The binder covers a surface made mostly of strands and loops, plus a short stretch of helix, on a retropepsin-like aspartic protease from Brevundimonas. It is a nanobody, numbered sequentially along its chain rather than by an antibody scheme. All structures and outcomes here come from computation, not measurement.

Target sequence: MGPEIWVSGPIIQIGMSGPGEASESLEALIDTGASTICIDRRVALRLGLQSVDQTTMEVADGSRIPSTIYAARVTIPELGFNDWERVAAIEMEHPSNRVLLGRSFLRHFITSYNGRDARFHYHRLGPPIYEDWDG

Starting nanobody: QVQLQESGGGLVQAGGSLRLSCAASGRKSKTDQMAWFRQTPGKEREFVAAISWVIGTTLYADSVKGRLTISRGNAKNTVSLQMNVLKPDDTAVYYCAALPFRGRHAKHYWGQGTQVTVSS

Co-folded model of the target and the binder:
């Protein structure tokens, strides 16, 4: 089976949920500068996400502060994506409240951006993810 | 269409170990990730661990990190949860879950659960 190719605009609609199956629809952006998927702390609280790690983040004054990483289910129907991922909670002062899809997300794809038409293209060149599991 | 069967639960003394297994069958196409959840009576179901087949990444709740290990099982279409240094707080019904890859329906498939009881 050859690679599938998906296409999106620069603003991506995603679903996010915790263990309780309830979900929230959010806008997201590709951010190669972020190592993880980043969400506003208030999203993590609303979804009742469970912590999976603690980390430190360097803030603008050079100090390091603790930050919580959560497990969240991320779904992106237009990209065929449905996975539990690490999401880092940050305090977003911007009114955007957009999710940042960092390198932990991008590792699932080879991604290119055509600036002339504002389109991202995603594909994988490797073997199939998994065979059918009918025994 | 997807059927999941957990096994390996039981009674164990605190500090002991158990290995849970989950076997998947049915006509579902590819799944990229499998996970374990647990639930105690009167509490909400909680996430325990997940494994991605393709990337090989694992993810653990803080409460179990370093003690529980999710891995591919030896048998076809299985996932395992090795549980070490068990505590009474680990007592719960443990459920296996599969997330089908592809399509518009991002629904969990759940097993029937297996009871783990840790005595002091």
């Amino acid at each position: 089976m050859g690679p599938e190719i998906w296409v999106s605009g620069p603003i991506i609609q995603i679903g996010m949920s915790g263990p309780g199956e309830a979900s929230e629809s959010l806008e997201a952006l590709i951010d190669t500068g972020a190592s993880t998927i980043c969400i506003d702390r208030r999203v993590a609280l609303r979804l009742g996400l469970q912590s999976v790690d603690q980390t430190t983040m360097e803030v603008a004054d050079g100090s390091r502060i603790p930050s919580t990483i959560y497990a969240a289910r991320v779904t992106i129907p237009e990209l065929g994506f449905n996975d539990w991922e690490r999401v880092a909670a940050i305090e977003m002062e911007h009114p955007s409240n957009r999710v940042l899809l960092g390198r932990s997300f991008l590792r699932h794809f080879i991604t290119s951006y055509n600036g002339r038409d504002a389109r991202f293209h995603y594909h994988r060149l490797g073997p199939p993810i998994y065979e059918d599991w009918d025994g | 269409q997807v059927q999941l069967q957990e096994s390996g639960g039981g009674l164990v003394q605190a500090g002991g170990s158990l290995r849970l297994s989950c076997a998947a069958s049915g006509r579902k196409s590819k799944t990229d990730q499998m996970a374990w959840f647990r639930q105690t009576p009167g509490k909400e179901r909680e996430f325990v661990a997940a494994i991605s087949w393709v990337i090989g990444t694992t993810l653990y709740a803080d409460s179990v990190k370093g003690r529980l290990t999710i891995s591919r099982g030896n048998a076809k279409n299985t996932v395992s949860l090795q549980m070490n240094v068990l505590k009474p707080d680990d007592t719960a019904v443990y459920y296996c879950a599969a997330l089908p890859f592809r399509g518009r329906h991002a629904k969990h498939y759940w097993g029937q659960g297996t009871q783990v009881t840790v005595s002091s």

Each variant is made from the best design so far, the incumbent, and compared with it. Replacements are always in the binder.

Does K28T+W53A+F101W cost us anything in binding?

Prediction: Yes, a great deal, and no reliable pose emerges. In the starting design, W53 in CDR2 rests against target Y130 and F101 in CDR3 against target I129, while K28 only grazes the target. Losing the ring at 53 may matter, but the effects cannot be separated.

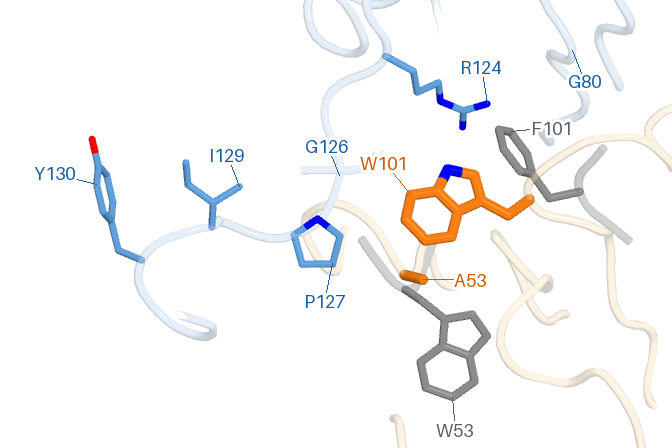
F101W and W53A near target I129 and Y130, with old side chains gray, new ones orange and target residues blue. Only one of the repeated predictions is pictured each time, with dashes for its possible hydrogen bonds; a bond that most other predictions lack is treated as absent in the text.

Is S29D+K30T+H108K something I'd regret ordering?

Prediction: Probably; binding gets far worse, and the binder cannot be placed with confidence. S29 and K30 are peripheral, but binder H108 packs and hydrogen-bonds with target R73 and W84. Lysine would put a positive charge beside that arginine, a plausible but unproven cause.

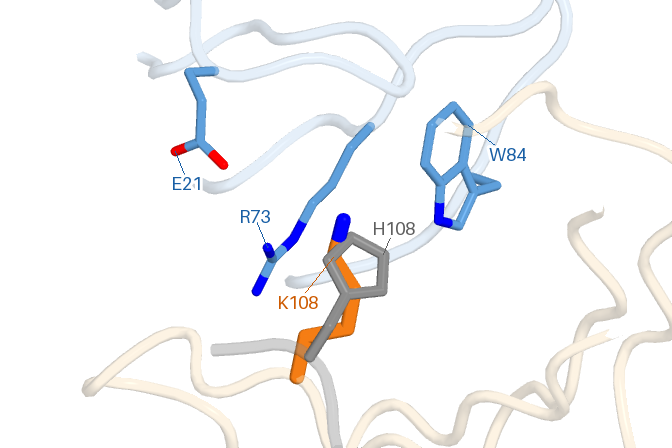
Binder H108K beside target E21, R73 and W84.

Does D32N+F101W+K107N weaken the interaction?

Prediction: No, it tightens, and this variant becomes the incumbent. D32 in CDR1 sits near the like charge of target D83, whereas neutral N32 hydrogen-bonds to it. Position 101 trades target I129 for R124 and P128, and N107 gains a backbone hydrogen bond to target R73. Relief of repulsion may contribute.

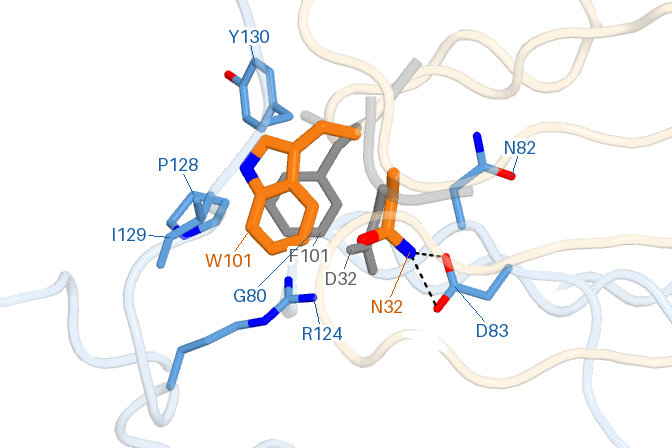
F101W and D32N with target D83, R124, P128 and I129.

Does Q33D strengthen binding?

Prediction: No, binding gets much weaker, with no dependable pose. Q33 in CDR1 lies against target D83 and W84 and hydrogen-bonds to the W84 backbone. Aspartate is shorter, lacks the amide donor and would probably repel D83.

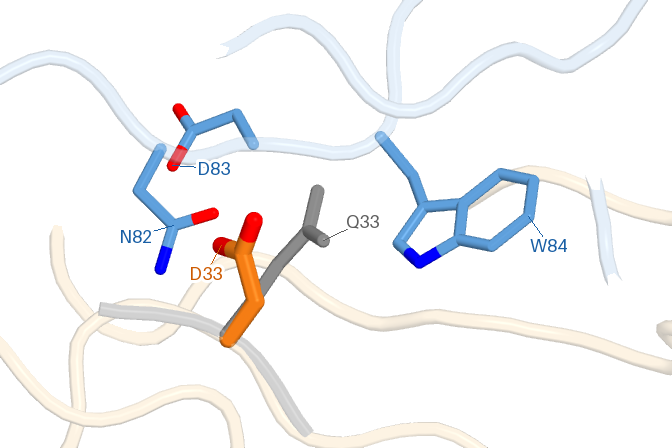
Q33D laid onto the earlier design's pose, beside target N82, D83 and W84.

Does W101F leave affinity intact?

Prediction: Yes, affinity is about the same, and the incumbent keeps W101. Phenylalanine still meets target R124, though no longer P128. This reversal suggests that the earlier gain owes more to D32N, K107N or both than to the larger ring.

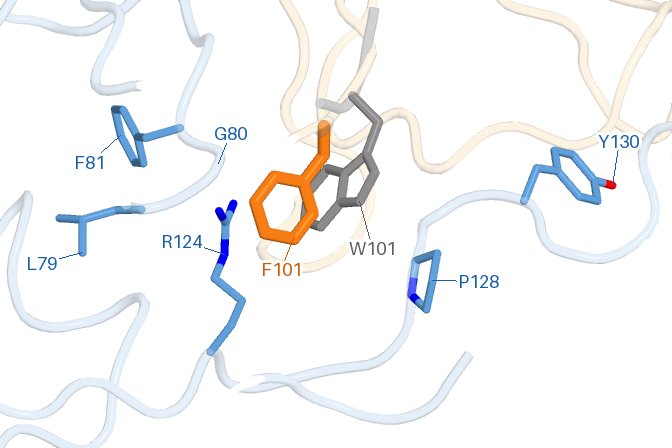
W101F near target F81, R124 and P128.

Does Q33H cost us any binding?

Prediction: Yes, much is lost, and no convincing complex forms. Histidine can donate a hydrogen bond, but its rigid ring may be unable to reach the backbone of target W84 as glutamine does.

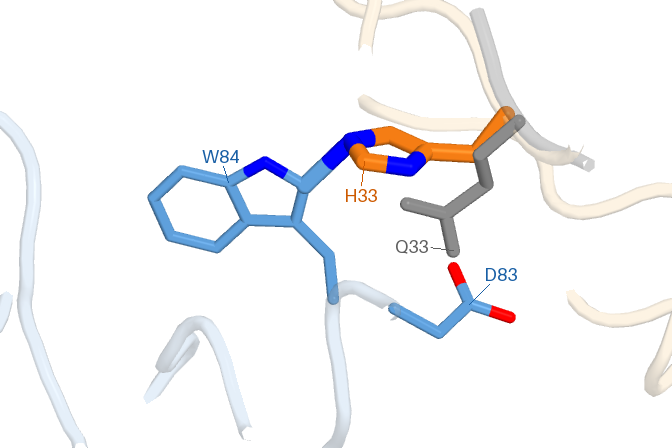
Q33H beside target D83 and W84.

Would I regret ordering Q33V, binding-wise?

Prediction: Probably; binding is far worse and the pose uncertain. Valine's short, branched side chain cannot hydrogen-bond to target W84. With acidic, aromatic and aliphatic replacements all failing, this site appears to need glutamine's reach and amide.

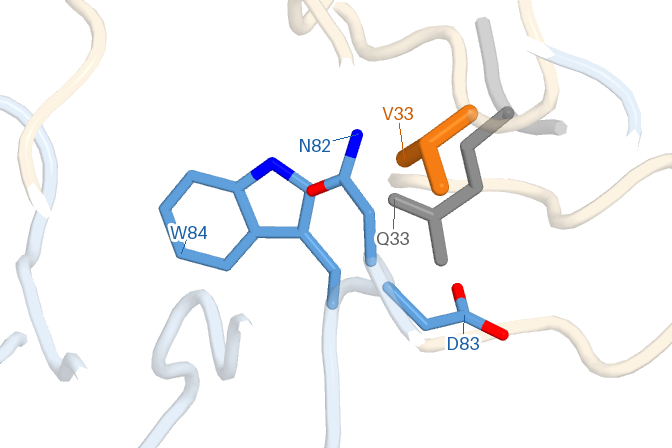
Q33V beside target N82, D83 and W84.

Does N32R strengthen binding to the target?

Prediction: No, binding weakens sharply, leaving no trustworthy pose. Arginine might have turned the hydrogen bond between N32 and target D83 into a salt bridge. Perhaps its charge is unwelcome near target R124, but the contacts do not settle this.

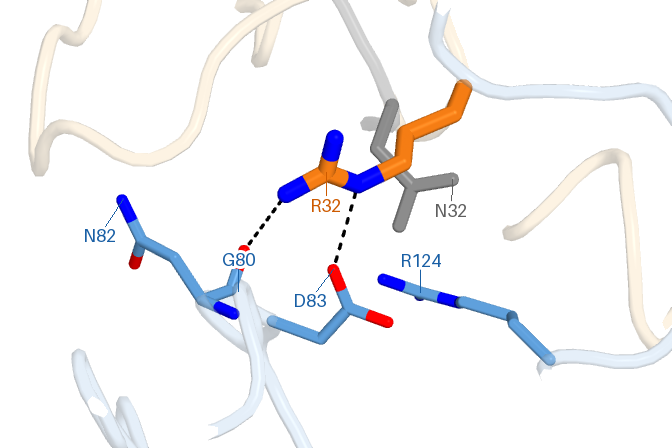
N32R among target G80, N82, D83 and R124.

Does I55D leave affinity intact?

Prediction: Affinity actually increases, and D55 is carried forward. I55 in CDR2 only brushes target R107 and H108, whereas aspartate forms a salt bridge with R107. That charge pair apparently outweighs the loss of backbone hydrogen bonds from CDR3 to target R73 and N82.

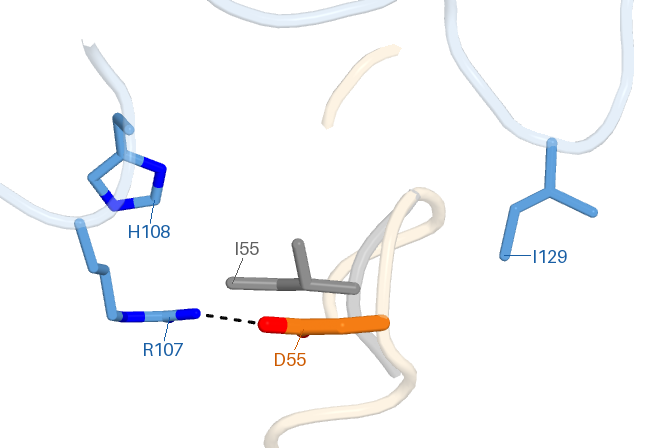
I55D near target R107, H108 and I129.

Does K30S+R102D+R104G cost us anything in binding?

Prediction: No, it gains binding and becomes the incumbent. K30 leans on target P128, while S30 hydrogen-bonds to target R124. Positions 102 and 104 have little contact before or after. The new bond may help, as may shedding positive charge opposite an arginine-bearing surface, but no single replacement can be credited.

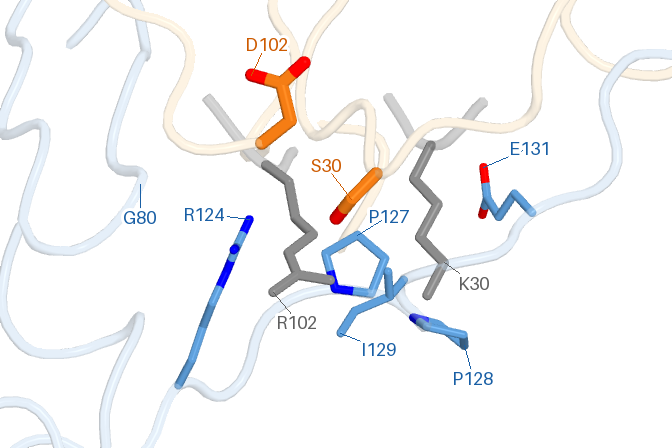
K30S and R102D with target G80, R124 and P128.

Is P100A an order I'd regret?

Prediction: Probably; binding gets far worse. Alanine keeps the backbone hydrogen bond to target N82, but neighbouring W101 leaves target R124 for P77. Proline's rigidity may be what holds CDR3 in its binding shape.

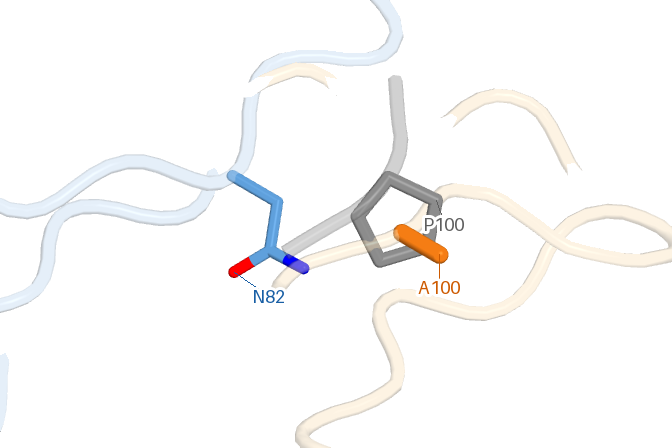
P100A beside target N82.

Does A98E weaken the interaction?

Prediction: Yes, severely. Neither residue at 98 steadily touches the target, yet the pose shifts: T31 parts from target W133, W101 from target R124, and N107 from target N82. A larger, charged side chain at the base of CDR3 may disturb the binder's own packing.

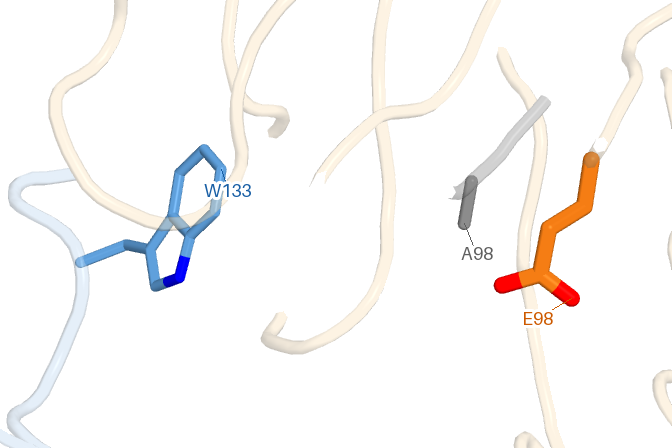
A98E with target W133.

Does G26E+D102E+A106S strengthen binding?

Prediction: No, binding gets weaker. The original residues only skim the target, and neither glutamate finds a steady partner. S106 settles against target T75, but W101 loses target R124, which suggests an indirect effect on CDR3.

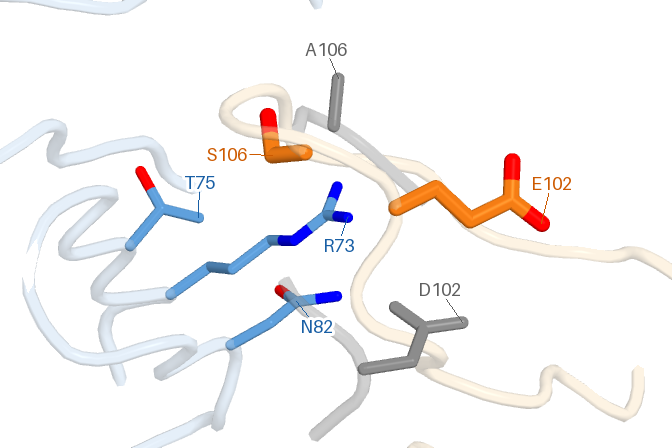
A106S and D102E with target R73, T75 and N82.

Does N32Y+W101F+H108T leave affinity intact?

Prediction: Yes, affinity roughly holds, so the incumbent stays. N32, by now hardly touching the target, gives way to a tyrosine lying against target R124, P127 and P128. Position 101 leaves a niche of target F81, D83, H108, F109 and R124 for P77 and G80. Binder T108 hydrogen-bonds to target R73, where histidine bonds to W84. Gains and losses may cancel.

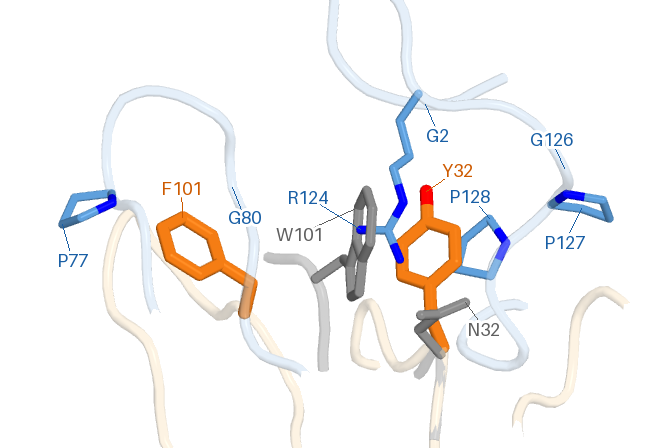
W101F and N32Y with target P77, G80, R124, P127 and P128.

Does G26Q+V54Y+P100R cost us any binding?

Prediction: Yes, binding is lost. Position 26 stays peripheral, Y54 reaches target R124 and P128 while giving up G126, and R100 keeps the backbone bond to target N82. Elsewhere, contacts with target W133, A71 and the S51 backbone disappear. Given P100A, removing proline is a reasonable suspect.

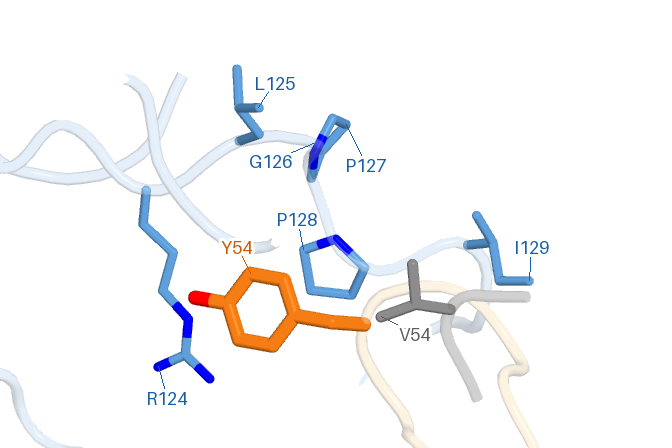
V54Y beside target R124, G126, P127 and P128.

Would I regret ordering G26D+L59D+P100G?

Prediction: Probably; binding is far worse, with no credible pose. G26 makes little contact, but L59 nestles among target V52, A71, E85 and R86, a partly hydrophobic patch likely to disfavor aspartate. Glycine at 100 may also loosen CDR3, so the blame cannot be assigned.

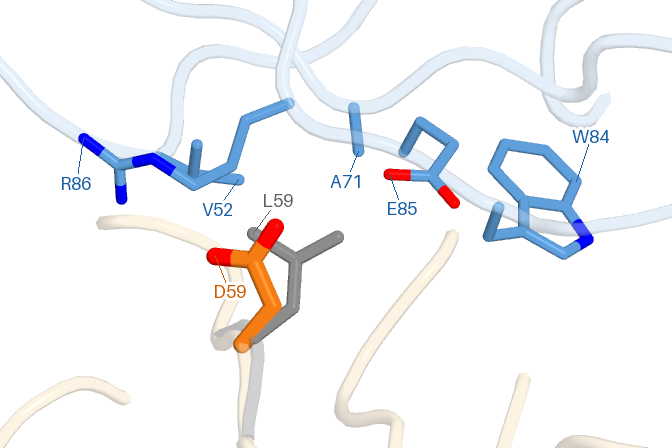
L59D laid onto the earlier design's pose, among target V52, A71, W84, E85 and R86.

The best design overall carries K30S+D32N+I55D+F101W+R102D+R104G+K107N. It is predicted to bind far better than the starting nanobody, with moderate confidence in the modelled interface.

Final nanobody: QVQLQESGGGLVQAGGSLRLSCAASGRKSSTNQMAWFRQTPGKEREFVAAISWVDGTTLYADSVKGRLTISRGNAKNTVSLQMNVLKPDDTAVYYCAALPWDGGHANHYWGQGTQVTVSS

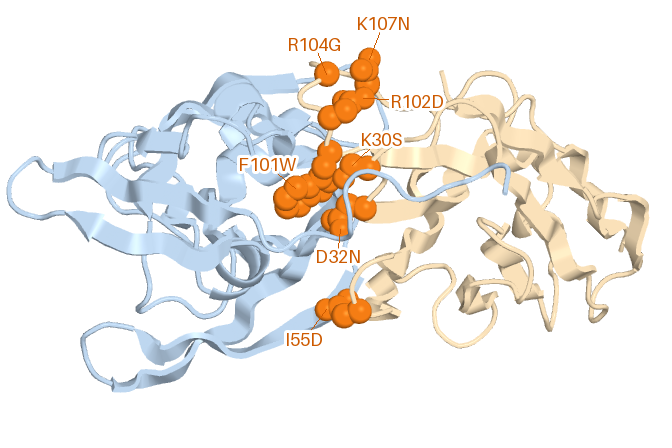
The whole final complex, with the target pale blue, the binder pale orange and side chains that differ from the start as orange spheres.

What does this target want from a binder? The predictions favor glutamine at 33 against target D83 and W84, aspartate at 55 opposite target R107, and alanine at 98 and proline at 100, probably to shape CDR3. Position 101 accepts tryptophan or phenylalanine. Less certainly, since these were changed mostly in groups, they favor a neutral residue at 32, a small polar one at 30, leucine at 59 and less positive charge in CDR3.

The framework also carries the modelled interface, although no variant tests it: binder F37 and F47 cover target W84, binder V2, A24 and N77 surround target W133, and binder D62 and K65 hold target S51 through D53. The predictions argue against replacing Q33 or P100, putting arginine at 32 or glutamate at 98, and, more tentatively, placing aspartate at 32 or 59 or lysine at binder position 108.